Target, a bacterial addiction module toxin of the RelE/StbE family: MLKIKYHNLFKKDFKKLVKNGFDDSLLSEVITTLRKQEPLEPKYKDHSLKGKWKPHRECHIKPDVLLVYLIKDDTLILSRLCSHSDL

Starting antibody Fv: VH: QVQLVQSGAEVKKPGSSVKVSCKASGYTSTSFSTSWVRQAPGQGLEYLGIIYYLLSFTNYNEKFKGRVTITADKSTSTAYMELSSLRSEDTAVYYCARTFYYKRNYSYYLDVWGQGTMVTVSS VL: DVVMTQSPLSLPVTLGQPASISCRSSQSLVGSDGEEMLYWFQQRPGQSPRRLIYKASNRDSGVPDRFSGSGSGTDFTLKISRVEAEDVGVYYCMQAVQLPRTFGQGTKLEIK

This is the structural model for those sequences.
């Protein structure tokens, strides 16, 4: 399984969401799947990002909650957990 | 089969501390959190706090004014709850519980509670 | 903190008859994704709590279909269509819309 690292903004994003009723079960499922390097289900709409976020990827934990991540070497890097308007 | 096994009953004097353990067994580690809940004799359920393993992030019920500390040891799949400056009002059964995760296509999701740990505080 | 209020606190019921338990919250339990962050638990005598209903209306695995949850916003109901002897115990609602989680006072269901 991949190692995990977190950006400081992801930590802030996560704490804010769970304090305000975010259902962390979907996030747990997605992170586990990404750590195994298995494909996400189509509902998560996983895709590559362009521009300043390249070569990051994003997926939709929920319609309004995006996980921005990068797999580099043997590490899954979690960068953001936020809405489209925050990107 | 998923089980949460807690440490045994304890009898404590006022002013001391207690540390209750909660070990998970018989499952793959798909849970990101452990919650702690207590129940005084004949009373309802009271939430103490939660630890999220992802960041070792904890949140405590402010009612306990910093007397509660929740930690986890990932290598042993064990969570701990320590309650300090014990009072007779802290006499209760202390439960750990894990939030189960739902997979839409292959859901085998159960909320699991430990068996409870009786903590008696008496002079 | 979100205050959870249950009624009745004591519920004597004749075997085979329906039972209904109300839970009201001091604020909306609608989470960020539009789901109702309300949970129901059963505690049989001498046992640990057991989750019955998650997110207001979804039965957990192994929970008999005579149990159902409904409601939205601040008003929620747990119903048992036909009470059986094994249903004796205390029922709690819990909110998960924010931390800390909070429970209702409990409803003690007894067979009369």

Antibody residues carry H: or L: for the heavy or light chain and are numbered sequentially along each chain. Residues without a prefix belong to the target. All structures and binding outcomes here were computed by a prediction model, not measured.

The site was largely helical, with a hydrophobic patch (Tyr6, Phe10, Phe14, Val18, Ile31) among charged and polar residues. In the starting design, the first lead, CDR-H2 covered this patch, while CDR-H1 and CDR-H3 met the surface around Ser28. The light chain reached Lys19, Gly21, Asp23 and Lys62.

The first variant, H:Y52R with H:L55I, scored far below the start. H:Tyr52 had rested against Phe14, Val18 and Asp24, and H:Leu55 against Tyr6, Lys11 and Phe14. The variant could not be placed reliably. Bringing a charge onto that hydrophobic surface was probably more disruptive than swapping leucine for its isomer.

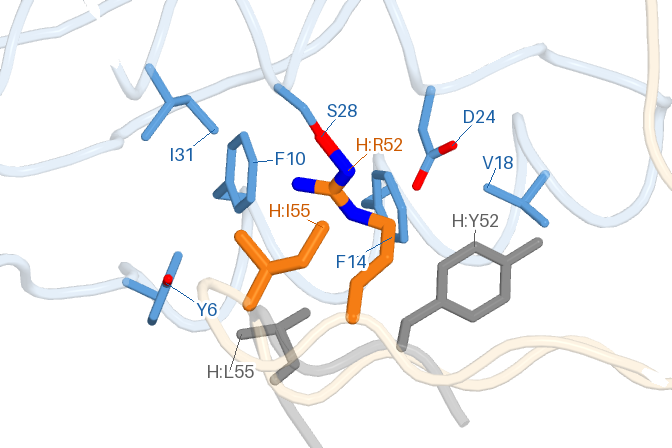
H:Y52R and H:L55I near Tyr6, Phe14, Val18 and Asp24, with old side chains gray, new ones orange and target residues blue. These views use one predicted model apiece and draw its polar contacts as dashes; the description keeps to bonds found in a majority of the models.

With H:L54W and H:N59Q, predicted affinity held steady. The tryptophan kept contact with Tyr6 and Ile31 and reached Ile4, but lost the leucine's Phe10 contact and backbone hydrogen bond to Tyr6. These changes may have balanced out. H:Gln59, like the asparagine, only grazed Lys19.

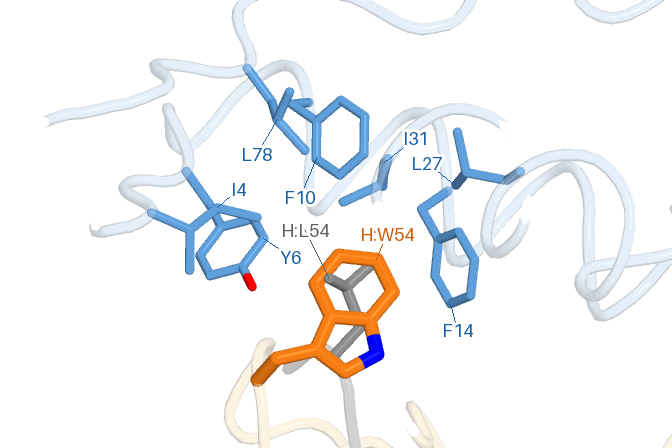
H:L54W with Ile4, Tyr6, Phe10 and Ile31.

H:Y102S with L:D33E scored level with the current lead. Neither residue at H:102 held a steady contact. In CDR-L1, L:Asp33 had formed a salt bridge with Lys62, whereas the longer glutamate only brushed Lys62 and Leu26 in a shifted pose. The bridge therefore seemed dispensable.

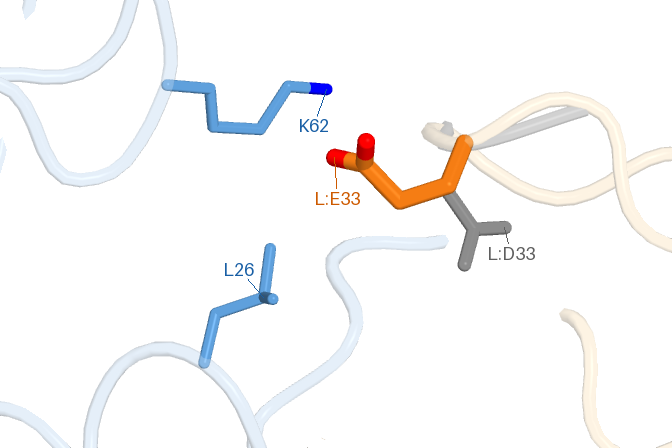
L:D33E near Leu26 and Lys62, with the old binder laid onto the new pose.

Predicted affinity fell with the CDR-H3 replacements H:Y101L and H:K103H. The tyrosine had lain against Ser25 and Ser28, and the lysine had just reached Glu29. No dependable pose emerged, but losing a positive charge near that glutamate was one possible cost.

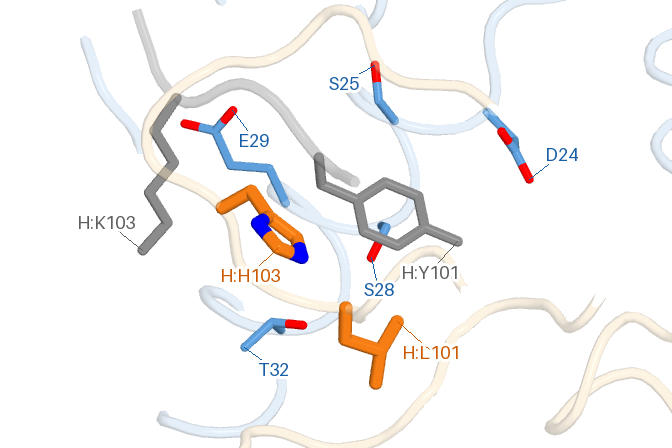
H:Y101L and H:K103H laid onto the earlier pose, near Ser25, Ser28 and Glu29.

The CDR-H2 pair H:L54Y and H:F57R scored far below the current lead, and its binding mode was uncertain. H:Leu54 had sat on the hydrophobic patch, and H:Phe57 against Lys15, Val18 and Lys19. An arginine there would plausibly be repelled by the lysines, whose aliphatic stems suit a neutral ring.

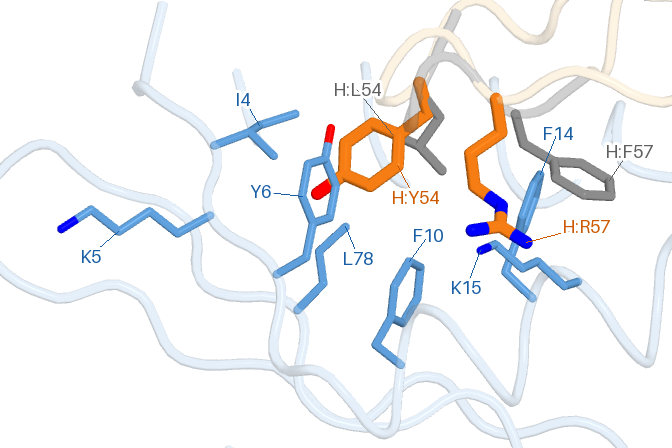
H:L54Y and H:F57R laid onto the earlier pose, near Tyr6, Phe14 and Lys15.

H:N59D and H:N105Y left predicted affinity about unchanged. H:Asp59 turned a marginal contact with Lys19 into a salt bridge, while H:105 stayed unengaged. The pose shifted, adding packing on Leu26 and Glu29 but breaking the hydrogen bond from L:Ser32 to Lys62 and bringing L:Lys55 near that like charge. Such costs may have offset the bridge.

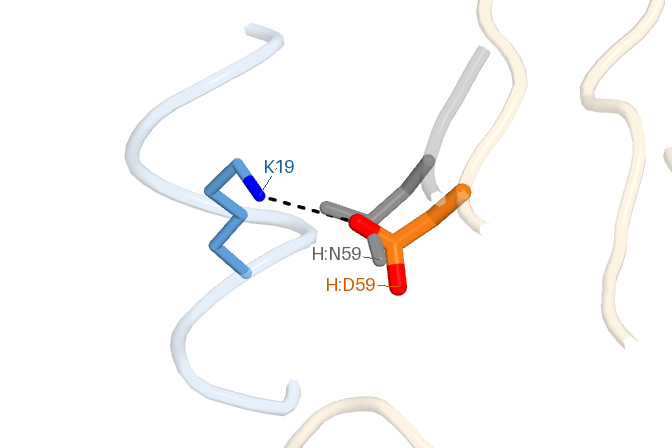
H:N59D beside Lys19.

A variant carrying H:F100R and H:Y102R roughly matched the current lead. Neither aromatic residue had gripped the target, and of the arginines only H:Arg102 came within faint reach of Glu29. Both positions were probably too peripheral to matter much.

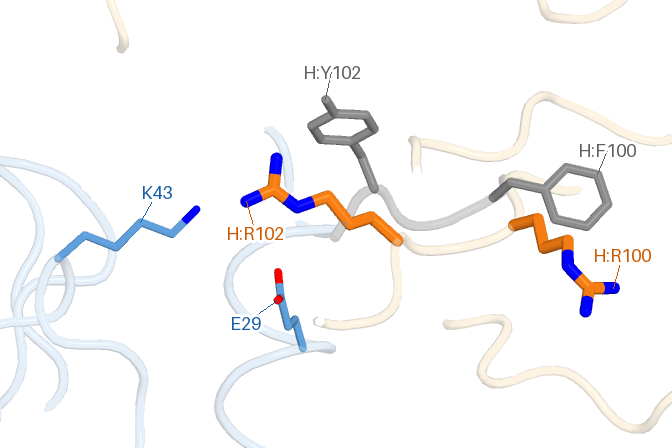
H:F100R and H:Y102R with Glu29 and Lys43.

Combining H:Y109L with L:L99N made predicted affinity fall. H:Tyr109 had only skimmed Ser25, whereas L:Leu99 in CDR-L3 had leaned on Lys19. A polar asparagine might cover the lysine's stem less well, though there was no trustworthy pose to confirm this.

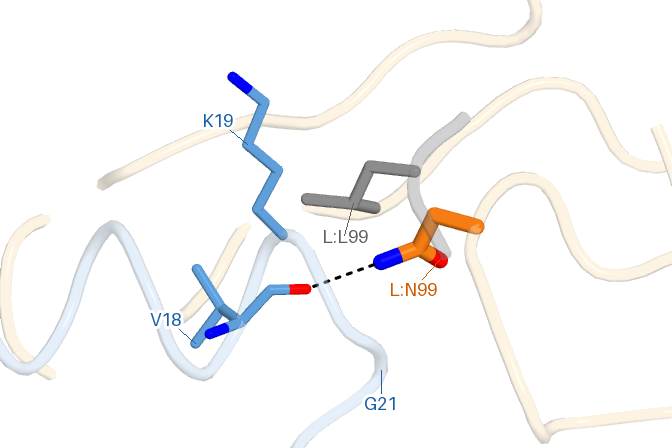
L:L99N near Val18, Lys19 and Gly21.

H:K103I with L:S32Y scored below the current lead and could not be positioned with confidence. The replacements removed the lysine near Glu29 and the serine that had hydrogen-bonded to Lys62. Since that bond had already been lost without a net penalty, the tyrosine's bulk or the missing charge seemed the likelier cause.

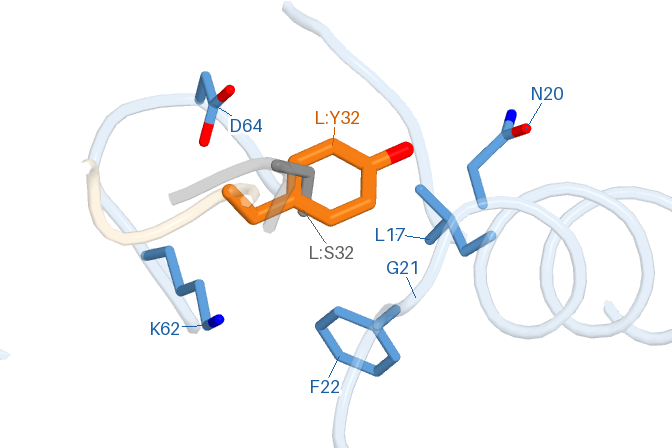
L:S32Y near Asn20, Gly21, Lys62 and Asp64.

For L:M37S with L:Q98D, predicted affinity fell. L:Met37 had lightly touched Gly21 and Asp23, and L:Gln98 had done the same with Lys19 and Gly21. The new pose was unresolved, and these faint contacts did not explain the loss.

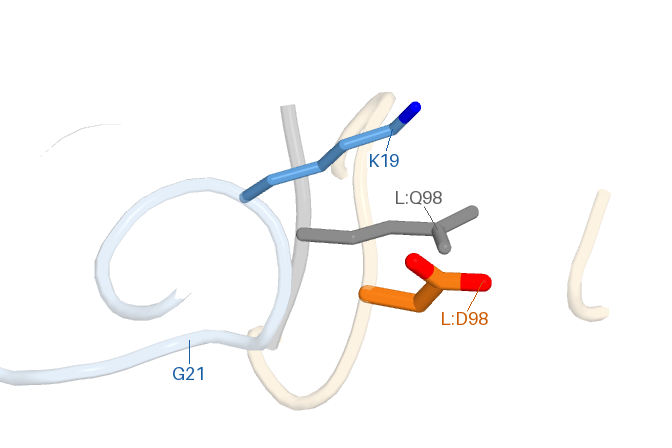
L:Q98D beside Lys19 and Gly21.

H:L54Y, this time with H:Y101T, scored on a par with the current lead. In a shifted pose, H:Tyr54 met Ile4 and Tyr6 but left Phe10 and Ile31. H:Thr101 traded Ser25 and Ser28 for Glu29, and H:Tyr109 gained a hydrogen bond to Asp23. This tolerance of H:Tyr54 pointed to H:F57R as the source of the earlier large drop.

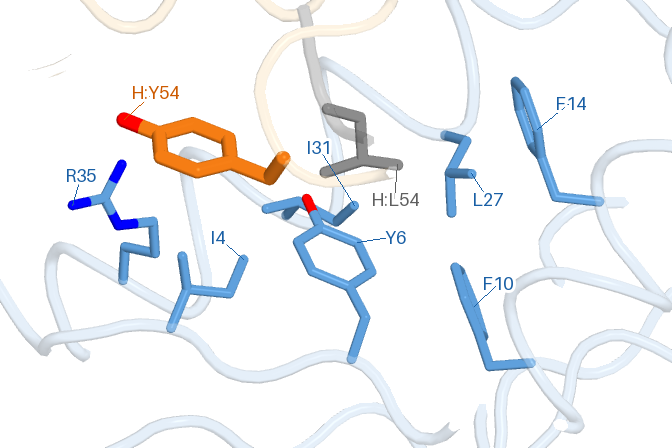
H:L54Y with Ile4, Tyr6, Phe10 and Ile31.

L:M37N with L:Q98Y scored below the current lead. L:Asn37 lost the methionine's light contacts, and L:Tyr98 brushed Lys19 but no longer Gly21, while H:Tyr101 gained Glu29. Both variants at this pair of positions had lost ground, so one or both original residues may have supported the light-chain loops.

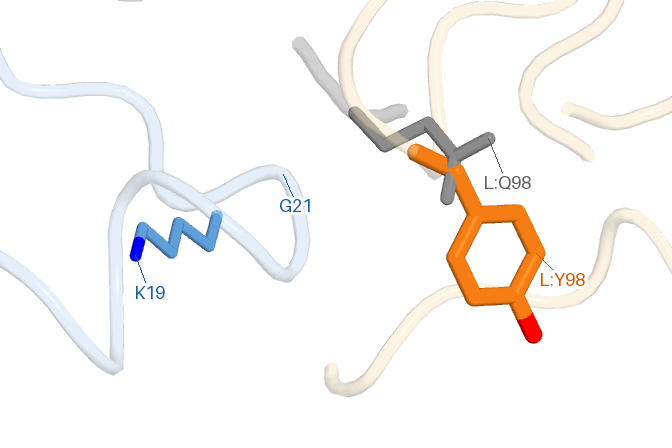
L:Q98Y beside Lys19 and Gly21.

Predicted affinity hardly moved with H:N59S and L:K55R. In CDR-L2, arginine preserved the lysine's salt bridge with Asp23, suggesting that either positive side chain served. H:Ser59 fell out of reach of Lys19, and L:Ser32 lost its bond to Lys62, with no evident cost.

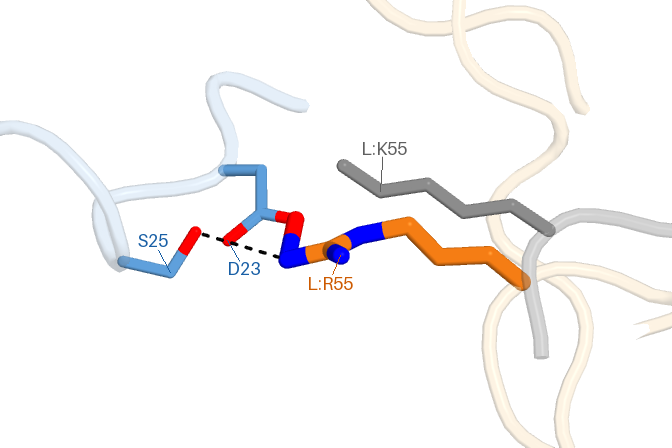
L:K55R near Asp23 and Ser25.

H:F57Y with H:Y101G scored above the start and became the current lead. The pose shifted, and H:Tyr57 kept the ring against Lys15 and Val18 while leaving Lys19. Glycine gave up the packing on Ser25 and Ser28. A hydroxyl may have suited the patch's polar edge, or glycine may have let CDR-H3 settle differently, but the contacts did not show which.

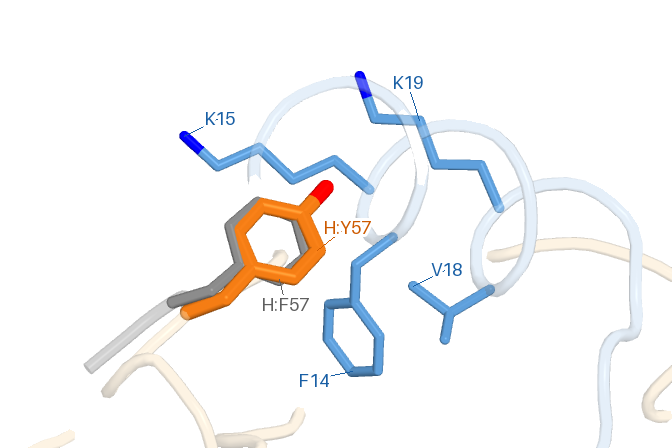
H:F57Y with Phe14, Lys15, Val18 and Lys19.

On that background, H:L55I and L:G31L made predicted affinity rise sharply, and both were carried forward. The branched isoleucine added Phe10 to the leucine's contacts with Tyr6, Lys11 and Phe14. L:Leu31 lay against Gly21, where glycine had merely grazed Asn20. As the pose shifted, H:Phe32 reached Ile31, H:Leu54 exchanged Tyr6 for Leu78, and L:Ser32 hydrogen-bonded to Asp64. Better packing by both chains was a plausible reason, though neither replacement was tested alone. The result also implicated H:Y52R in the first variant's drop.

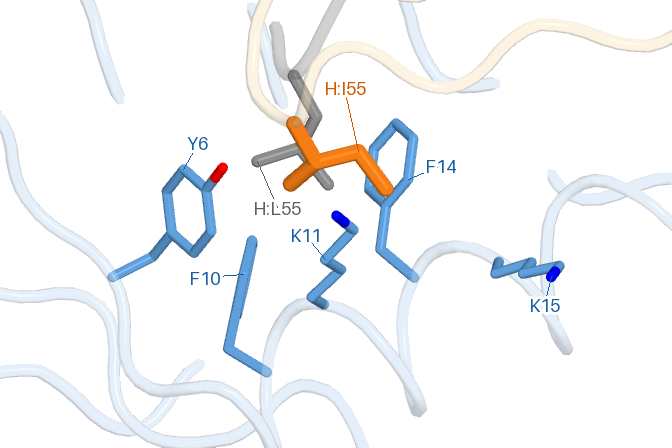
H:L55I with Tyr6, Phe10, Lys11 and Phe14.

H:Y57E with H:N105W scored far below the current lead and was not kept. Glutamate formed a salt bridge with Lys15 but lost the ring's contact with Val18. H:Trp105 lost the asparagine's faint contacts with Glu29, Glu41 and Lys43, and in the altered pose L:Leu99 left Lys19. Both charges tried at H:57 had now accompanied large falls, suggesting that aromatic packing mattered more there than charge pairing.

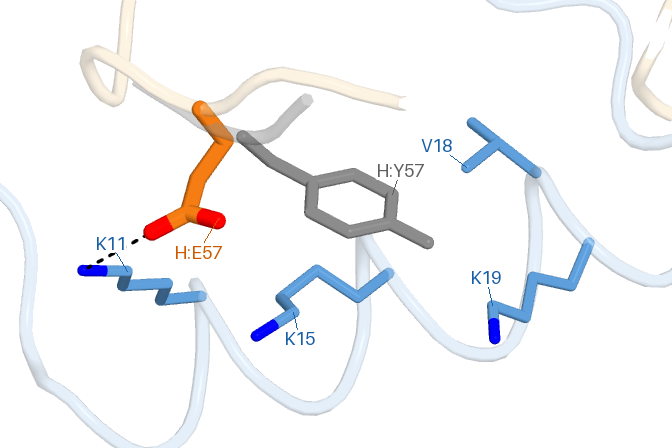
H:Y57E near Lys11, Lys15, Val18 and Lys19.

With H:F32L and H:G101Y, predicted affinity rose, and this variant became the current lead. In CDR-H1, leucine touched Asp24 and Ser25, where phenylalanine had met Ser28 and Ile31. The restored H:Tyr101 spanned Ser25, Ser28 and Glu29, a surface glycine had scarcely reached. H:Leu54 regained its packing and backbone hydrogen bond with Tyr6, although H:Ile55 lost Phe10 and L:Glu35 lost a salt bridge with Lys62. The smaller residue at H:32 may have given the tyrosine more room along the helix.

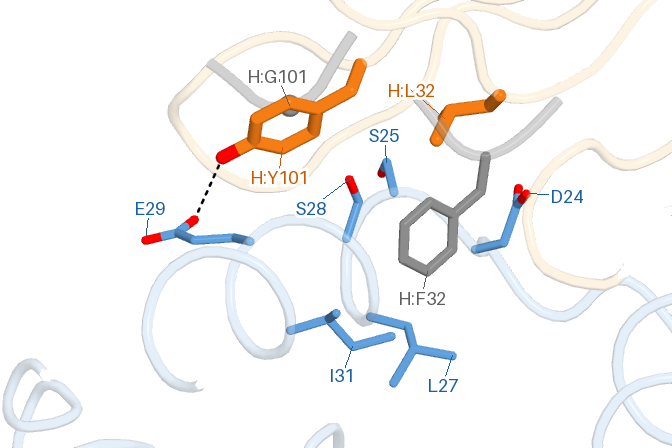
H:F32L and H:G101Y with Asp24, Ser25, Ser28, Glu29 and Ile31.

This last variant was the best overall and scored far above the start, with a confidently predicted interface. Its net replacements were H:F32L, H:L55I, H:F57Y and L:G31L.

Final design: VH: QVQLVQSGAEVKKPGSSVKVSCKASGYTSTSLSTSWVRQAPGQGLEYLGIIYYLISYTNYNEKFKGRVTITADKSTSTAYMELSSLRSEDTAVYYCARTFYYKRNYSYYLDVWGQGTMVTVSS VL: DVVMTQSPLSLPVTLGQPASISCRSSQSLVLSDGEEMLYWFQQRPGQSPRRLIYKASNRDSGVPDRFSGSGSGTDFTLKISRVEAEDVGVYYCMQAVQLPRTFGQGTKLEIK

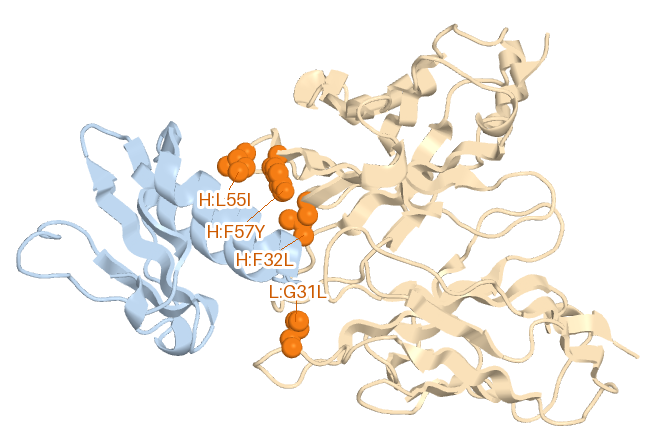
The whole final complex, with the target pale blue, the binder pale orange and side chains that differ from the start as orange spheres.

For this target, the predictions favored an uncharged, hydrophobic CDR-H2 face: tyrosines at H:52 and H:57 around Val18, with leucine at H:54 and isoleucine at H:55 against Tyr6 and Phe14. Larger rings were tolerated at H:54 without evident gain. Along the stretch from Asp24 to Glu29, the preferred pairing was leucine at H:32 with tyrosine at H:101.

In the light chain, they favored leucines at L:31 and L:99 against Gly21 and Lys19, backbone hydrogen bonds from L:Val97 and L:Leu99 to those same residues, a small polar side chain at L:32 and a positive one at L:55 facing Asp23. Because replacements came in pairs, the cautions remained inferences: the predictions disfavored charge at H:52 or H:57, bulk at L:32, a polar residue at L:99, and replacing H:Lys103 or the L:Met37 and L:Gln98 pair. New salt bridges to Lys15 or Lys19 came with no rise in predicted affinity.